# Fitting a nanobody to a lactococcin 972 family bacteriocin

A surface rich in glycine, alanine and serine gives a binder few large side chains to grip. The site considered here, on a lactococcin 972 family bacteriocin, mixed such residues with aromatic rings, methionines and a little negative charge. The chemical problem was to cover its nonpolar parts without leaving buried polar groups short of hydrogen bonds. All structures and binding outcomes here were computed, not measured.

Target sequence: MKIKTLVAAAVVGVAALMPSASQAATAATGGFYWSPDGGAQSASLNDPRSGHCYTLRGTHPPFYAMNATDRTARYYSSAGCSGYRGSVAPGMSGNVTRYVKFG

Starting nanobody sequence: QVQLVESGGGLVQAGASLRLSCAASGSFSWDSILQIGWYRQAPGKQRELVAAINPRDGRINYADSVKGRFTISRDRAKNMVYLQMNSLKPEDTAVYYCNFFRLIGGKFNNSWGQGTQVTVSS

Predicted starting complex, target first:
């Protein structure tokens, strides 16, 4: 009697029959703006990807930045976003390092 | 140019409420504004952010010291921004400033009002 095999197949079949749920949005909505040279000129990231490490262009970090996205901007001391240093909440401004990740 | 004028400040006792208003006039586009903010500056202290709203999507943030007591809002038709301040404490005593943070031609632009004094006595 093959009840355990049927149960395993039903579990796999149920998983295969479950609707393909869209993953949570993989991008922030809105713009992230910073001063690359310390003046009024701005640079931007539009709808930045969650979890992706961005290297901000500019001559003198830390950069004054405005996080006009719907996700927290986390900033780091090292390339590839290692060495967490702090965050800028949605709708807030602050000084950030060169390496920034959203979400 | 946008001009901002705050009103509604005054002397009140602790526990009272006040509603500040910020009238915006002149030529501007709501779409150019990244943040509307209320800031405050107490004597001998640096100016600090109290409340902010992103006018494009309505997201709102508050300083921890005012969460649950203050509410920022706006009326686009009247070009008004408001700060409802409830359960006021003596440490809320400050000059309150309205601020528009805009991008104009890709450049940061901050506009400030002249401020309105709020004094909370114990």
């Amino acid at each position: 009697m093959k009840i355990k095999t049927l149960v395993a197949a039903a579990v796999v079949g149920v998983a295969a029959l479950m609707p393909s749920a869209s993953q949570a949005a993989t991008a922030a909505t809105g713009g992230f703006y910073w001063s690359p040279d310390g003046g009024a000129q701005s640079a931007s990231l539009n709808d930045p990807r969650s979890g992706h490490c961005y290297t901000l262009r500019g001559t003198h970090p830390p950069f004054y930045a405005m996080n006009a996205t719907d996700r927290t901007a986390r900033y780091y001391s090292s390339a590839g976003c290692s060495g967490y240093r702090g965050s800028v909440a949605p709708g807030m401004s602050g000084n950030v390092t060169r390496y920034v990740k959203f979400g | 140019q946008v001009q901002l004028v705050e009103s509604g400040g005054g002397l009140v006792q602790a526990g009272a409420s006040l509603r500040l208003s910020c009238a915006a006039s002149g030529s501007f586009s709501w779409d150019s504004i990244l943040q509307i903010g209320w800031y405050r500056q107490a004597p001998g202290k640096q100016r600090e952010l109290v409340a902010a709203i992103n006018p494009r999507d309505g997201r709102i943030n508050y300083a921890d010291s005012v969460k649950g007591r203050f509410t920022i809002s706006r009326d686009r038709a009247k070009n008004m921004v408001y700060l409802q301040m409830n359960s006021l404490k003596p440490e809320d005593t400050a000059v309150y400033y309205c601020n528009f943070f805009r991008l104009i031609g890709g450049k940061f632009n901050n506009s400030w009002g002249q401020g309105t004094q709020v004094t909370v006595s114990s």

Residues were numbered sequentially along each chain, not by an antibody scheme, and they belong to the nanobody unless assigned to the target. In the starting model, L34 in CDR1 lay against target Y33. In CDR3, F101 met target M66, L103 met target S42, and F108 rested among target Y33, W34, S35, S42 and Y64.

1. The replacements Q35Y, R59K, F101I and K107R gave weaker predicted binding than the starting design. Of the original residues, only F101 had a steady contact, with target M66. Losing its ring may have mattered, but the variant could not be placed reliably, so its contacts were unknown.

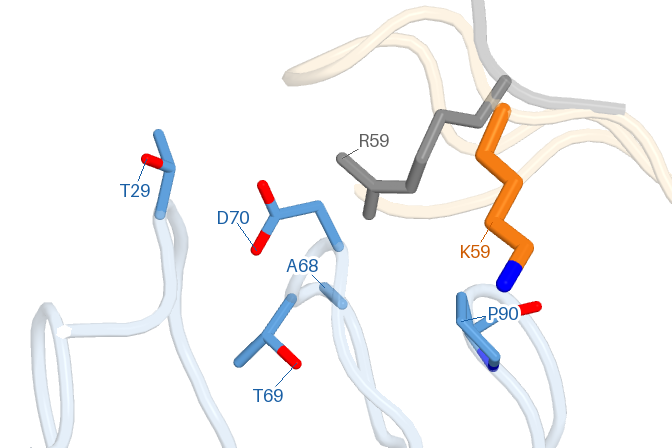
R59K is overlaid on the earlier pose near target T29, A68 and D70, with the old side chain gray, the new one orange and target residues blue. Throughout, dashed lines are the polar contacts of just the one model drawn; the text goes by what most predictions agree on, which may be fewer bonds.

2. Combining L34V with N54W, R59W and N61Q in CDR2 was computed to be unfavorable. Valine shortened the side chain touching target Y33, while bulky indoles entered positions with no steady contact. No dependable pose emerged to distinguish lost packing from crowding.

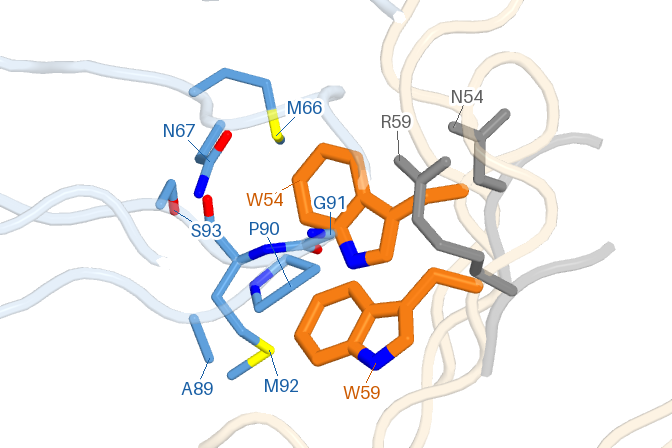
R59W and N54W are superimposed on the earlier pose beside target M66, N67 and P90 to S93.

3. The variant carrying N54G and F108Y scored below the starting design. Tyrosine added a hydroxyl to the ring lying among target Y33, W34 and Y64, and glycine may have loosened CDR2. Either could have been costly, but the binding geometry remained uncertain.

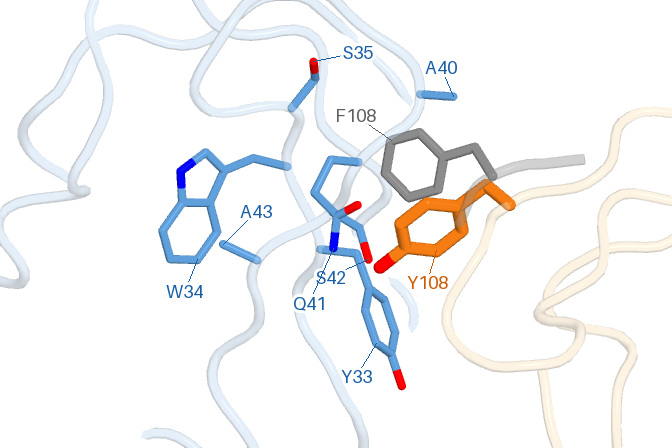
F108Y is laid onto the earlier pose among target Y33, W34, S35 and S42.

4. Together, R59L, F101V and K107I were predicted to impair binding. Nonpolar groups replaced charges that had no steady partner, and the side chain against target M66 shrank. The variant had no trustworthy pose, leaving the cause unresolved, and the starting design was retained.

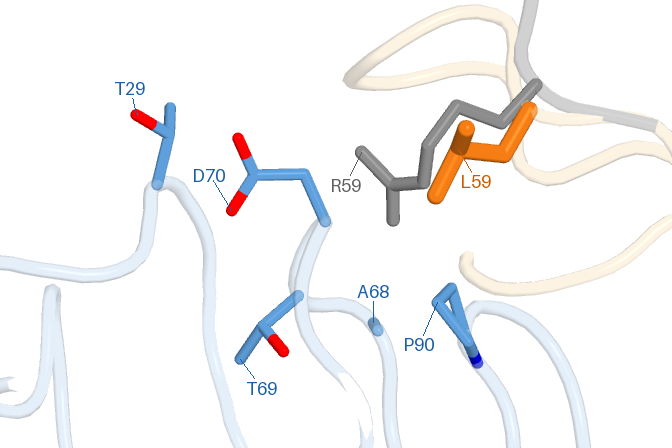
R59L is overlaid on the earlier pose near target T29, A68 and D70.

5. With Q35L, D57W and G105R, predicted affinity was much higher. None of the old residues had engaged the target steadily. In a shifted pose, L35 met target A68, W57 covered target G30, G31 and N46, and R105 grazed target A40. Glycines leave backbone exposed, which plausibly suited a flat indole. Elsewhere, framework Y39 gained a hydrogen bond to the backbone of target G91, R59 reached target T29, and F108 exchanged target S35 for M66. The replacements, whose contributions were not separable, were all carried forward in the best design so far.

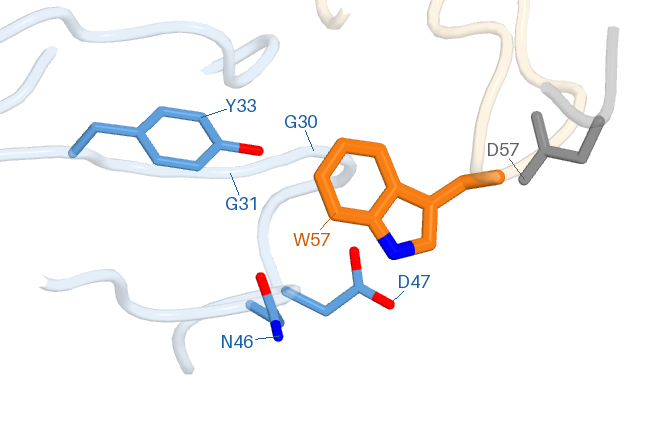
D57W appears beside target G30, G31, N46 and D47, with the old binder laid onto the new pose.

6. Introducing N61A, F101I and F108V made predicted binding much weaker. N61 had contacted target D70, while the phenylalanines had covered a patch including target Y33, W34, Y64 and M66. Smaller, beta-branched side chains may have fitted that patch poorly, although no reliable pose was available to confirm this.

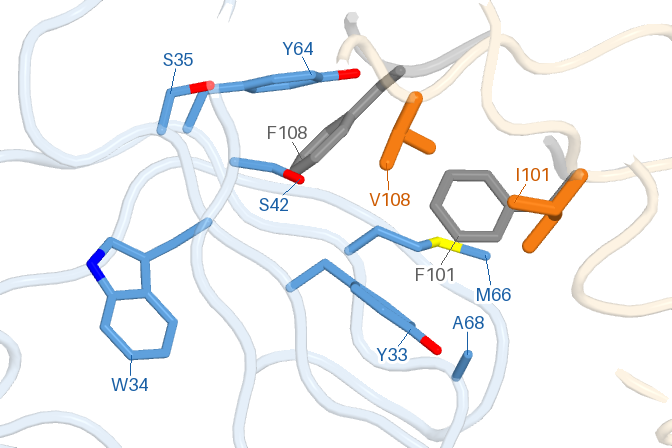
F108V and F101I are superimposed on the earlier pose against target Y33, W34, Y64 and M66.

7. The set S32N, L35Q, W57G and R59K scored below the best design so far. Position 32 still had no steady contact, and Q35 still met target A68. However, G57 lost the indole's packing and K59 no longer reached target T29. The pose shifted, and Y39 lost its hydrogen bond to target G91. Removal of the indole was a plausible, but not isolated, cause.

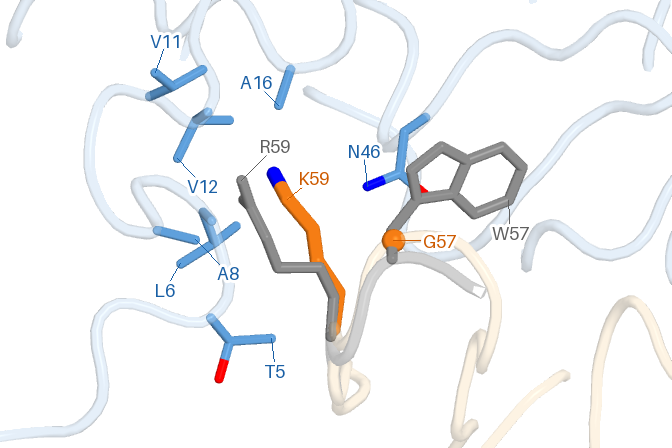
W57G and R59K are shown with target L6, V12 and N46, the old binder overlaid on the new pose.

8. Pairing L34S with G106A was computed to be strongly unfavorable. L34 had rested on target Y33, and G106 had skimmed target A40, Q41 and S42. Serine offered less nonpolar surface to the tyrosine, while alanine may have altered the CDR3 turn. Without a credible pose, both explanations remained inferences.

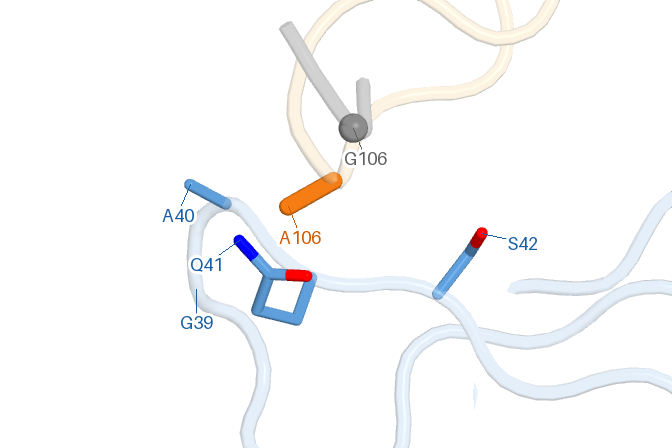
G106A is laid onto the earlier pose alongside target G39 to S42.

9. K107R and F108L were predicted to improve binding greatly. Whereas K107 had leaned on target A40, R107 lay against target G39 and hydrogen-bonded to its backbone. L108 kept contact with target Y33, W34, S42 and Y64, though not A65 or M66. Elsewhere, L35 reached target G91, and hydrogen bonds formed from W57 to target D47 and from N110 to target Y64. Arginine's guanidinium suits backbone carbonyls, and the smaller leucine may have let the interface settle. Both replacements were kept.

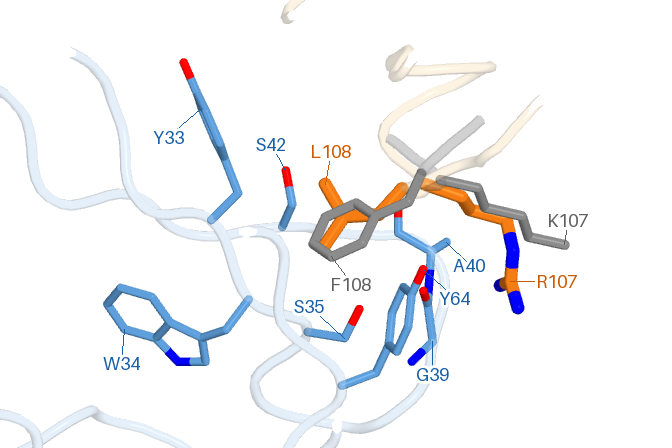
F108L and K107R are shown with target Y33, W34, G39, S42 and Y64.

10. Predicted affinity was far lower after L34Y, L35Q, R56F and F101R. R56 had only brushed target Y33, but L34, L35 and F101 had supplied nonpolar contacts to target Y33, A68, G91 and M66. An amide and a charge would probably have been costly to bury there, though the variant could not be positioned with confidence.

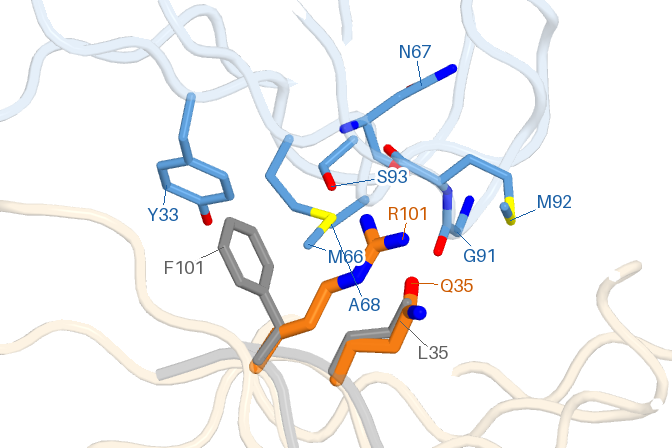
F101R and L35Q are overlaid on the earlier pose near target M66, A68 and G91.

11. The N61R and L108R variant scored far below the best design so far. Of the leucine's partners, R108 retained only target Y64, suggesting that a charged group suited the aromatic patch poorly. Position 61 traded a glancing contact with target D70 for one with T29. The shifted pose gained a salt bridge between R59 and target D47, among other contacts, but lost the hydrogen bond from N54 to the backbone of target A68.

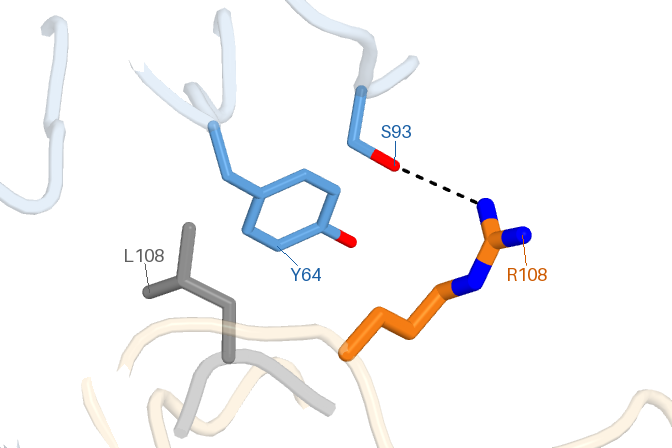
L108R appears with target Y64 and S93, the old binder superimposed on the new pose.

12. N54P, R107I and L108S together left predicted binding much weaker. The nanobody adopted a different pose in which none of the new residues held a steady contact. Proline and isoleucine lacked the side-chain donors for bonding to the backbone of target A68 and G39, and serine was presumably too small and polar to replace leucine among the target's rings.

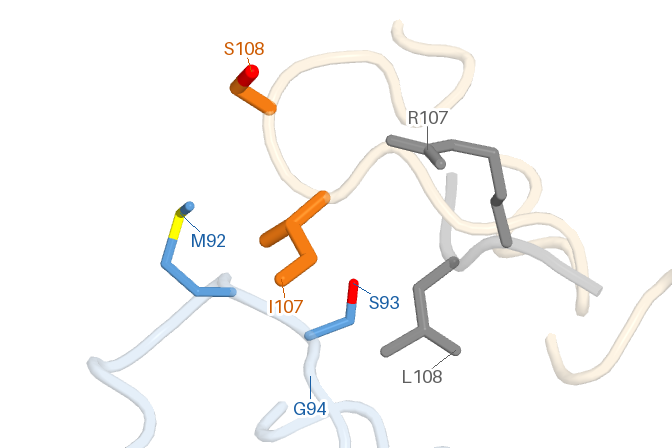
L108S and R107I are drawn with target M92, S93 and G94, the old binder laid onto the new pose.

13. The combination of N61R, R105G and L108P was computed to be highly unfavorable. R61 lay against target D70, and position 105 remained marginal. P108 kept the aromatic partners but lost target S42. Although L103 gained target Y33, L35 lost target G91 and W57 lost target G31 and N46. Proline's constrained backbone may have disturbed the fit well beyond CDR3.

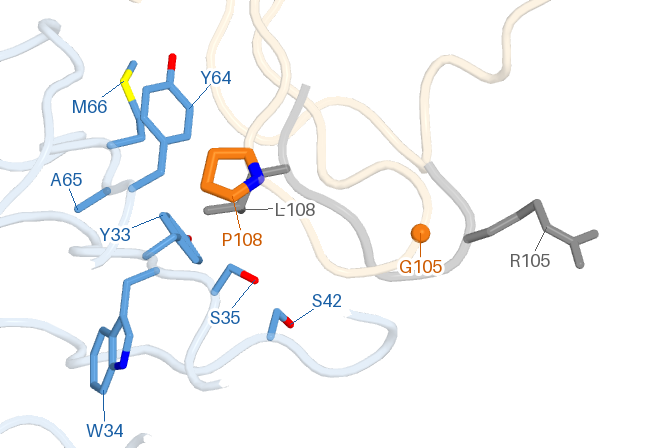
L108P and R105G are shown with target Y33, W34, S42 and Y64.

14. With W57Y, R105Y, G106Y and R107H, predicted affinity was lower. Y57 still covered target T29, G30 and D47, but lost target G31, N46 and the hydrogen bond to D47. Y105 had no steady partner. Y106 preserved the backbone-to-backbone bond with target S42 but not the glycine's further bonding to that residue, and H107 merely brushed target G39. The cost may have been spread across these lost interactions.

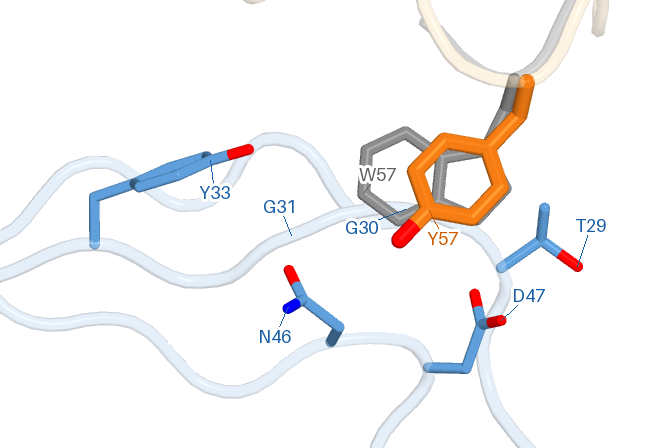
W57Y is drawn beside target T29, G30, G31, N46 and D47.

15. F101E and L108I were predicted to impair binding severely. Glutamate put a charge where a ring had met target M66, while isoleucine moved the branch point of the side chain facing target Y33, W34 and Y64. Burying a carboxylate seemed the likelier penalty, but there was no dependable pose, and a shape mismatch could not be excluded.

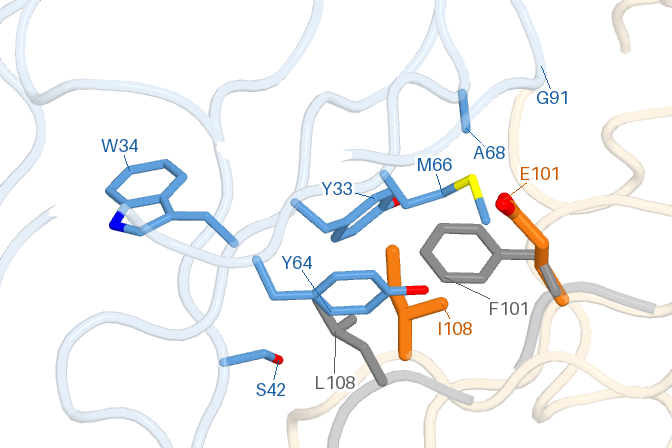
L108I and F101E are laid onto the earlier pose among target Y33, W34, Y64 and M66.

16. The replacements L34I, G58R, R59K and R102S gave stronger predicted binding. I34 lay against target Y33 and K59 against target T29, as their predecessors had, while positions 58 and 102 made no steady contact before or after. These contacts did not explain the gain. The whole set was carried forward into the best design so far.

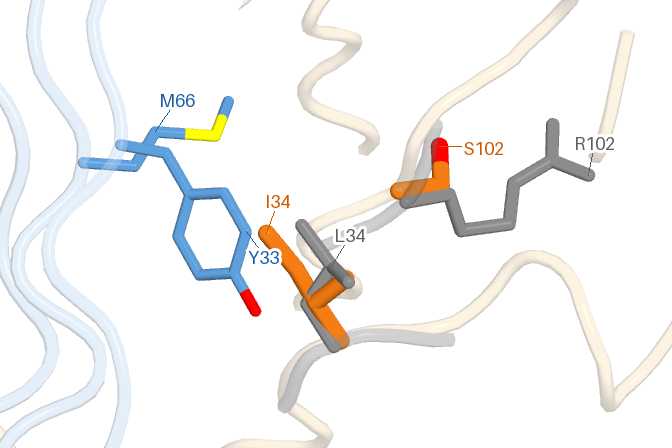
L34I and R102S are shown with target Y33 and M66.

17. A variant with I34V, L35F and W57Y scored about level with the best design so far. V34 retained target Y33, and F35 retained target A68 and G91. Y57 again covered less than tryptophan and lacked its hydrogen bond. N110 lost packing against target M66, but L49 reached target P90 and F101 reached target A68, perhaps in compensation. Tyrosine thus appeared tolerable at position 57 in this company, although the variant was not adopted.

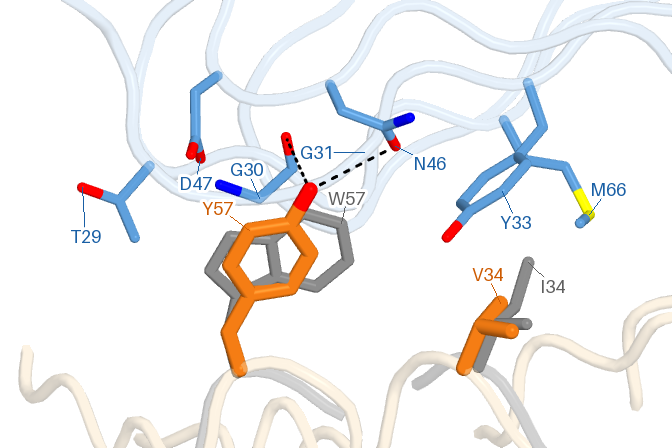
W57Y and I34V appear near target T29, G30, Y33 and D47.

18. I36M, W57A, F101S and L108F lowered predicted affinity sharply. Position 36 remained without a steady contact. A57 lost all of the indole's interactions, and S101 only grazed target M66, where F101 had by now spanned target M66, G91, M92 and S93. F108 kept the aromatic patch but lost target S42, and in the shifted pose G106 also lost its hydrogen bonds to that serine. Stripping the rings from positions 57 and 101 probably accounted for much of the decline.

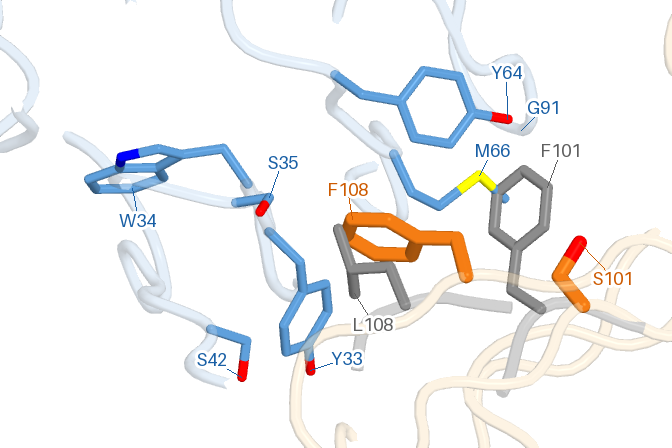
L108F and F101S are drawn among target Y33, W34, S42, Y64 and M66.

The best design overall was variant 16, which had a confidently modelled interface and scored far above the start. It carried L34I, Q35L, D57W, G58R, R59K, R102S, G105R, K107R and F108L.

Final nanobody sequence: QVQLVESGGGLVQAGASLRLSCAASGSFSWDSIILIGWYRQAPGKQRELVAAINPRWRKINYADSVKGRFTISRDRAKNMVYLQMNSLKPEDTAVYYCNFFSLIRGRLNNSWGQGTQVTVSS

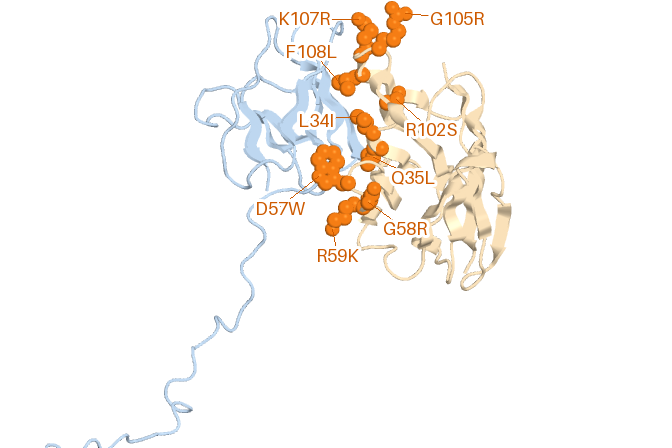
The final complex is shown with the target pale blue, the binder pale orange and the side chains that differ from the start as orange spheres.

The predictions favored nonpolar packing supported by hydrogen bonds, many of them to the target's backbone. The preferred core had leucine at 108 among target Y33, W34 and Y64, and phenylalanine at 101 across target M66 and G91 to S93. Beside these, an aliphatic residue at 34 covered target Y33, and a hydrophobic one at 35 covered target A68 and G91. Position 57 favored a broad aromatic ring over target T29 and G30, with tryptophan also bonding to target D47. In the favored polar network, Y39, N54 and R107 bonded to the backbone of target G91, A68 and G39, respectively, the G106 backbone to target S42, and N110 to target Y64.

The predictions disfavored variants that removed the ring at 57 or 101, put charge at 101 or 108, or placed serine, proline or a beta-branched residue at 108. Because every variant combined replacements, these preferences were inferred from recurring patterns, and none was established for a single residue alone.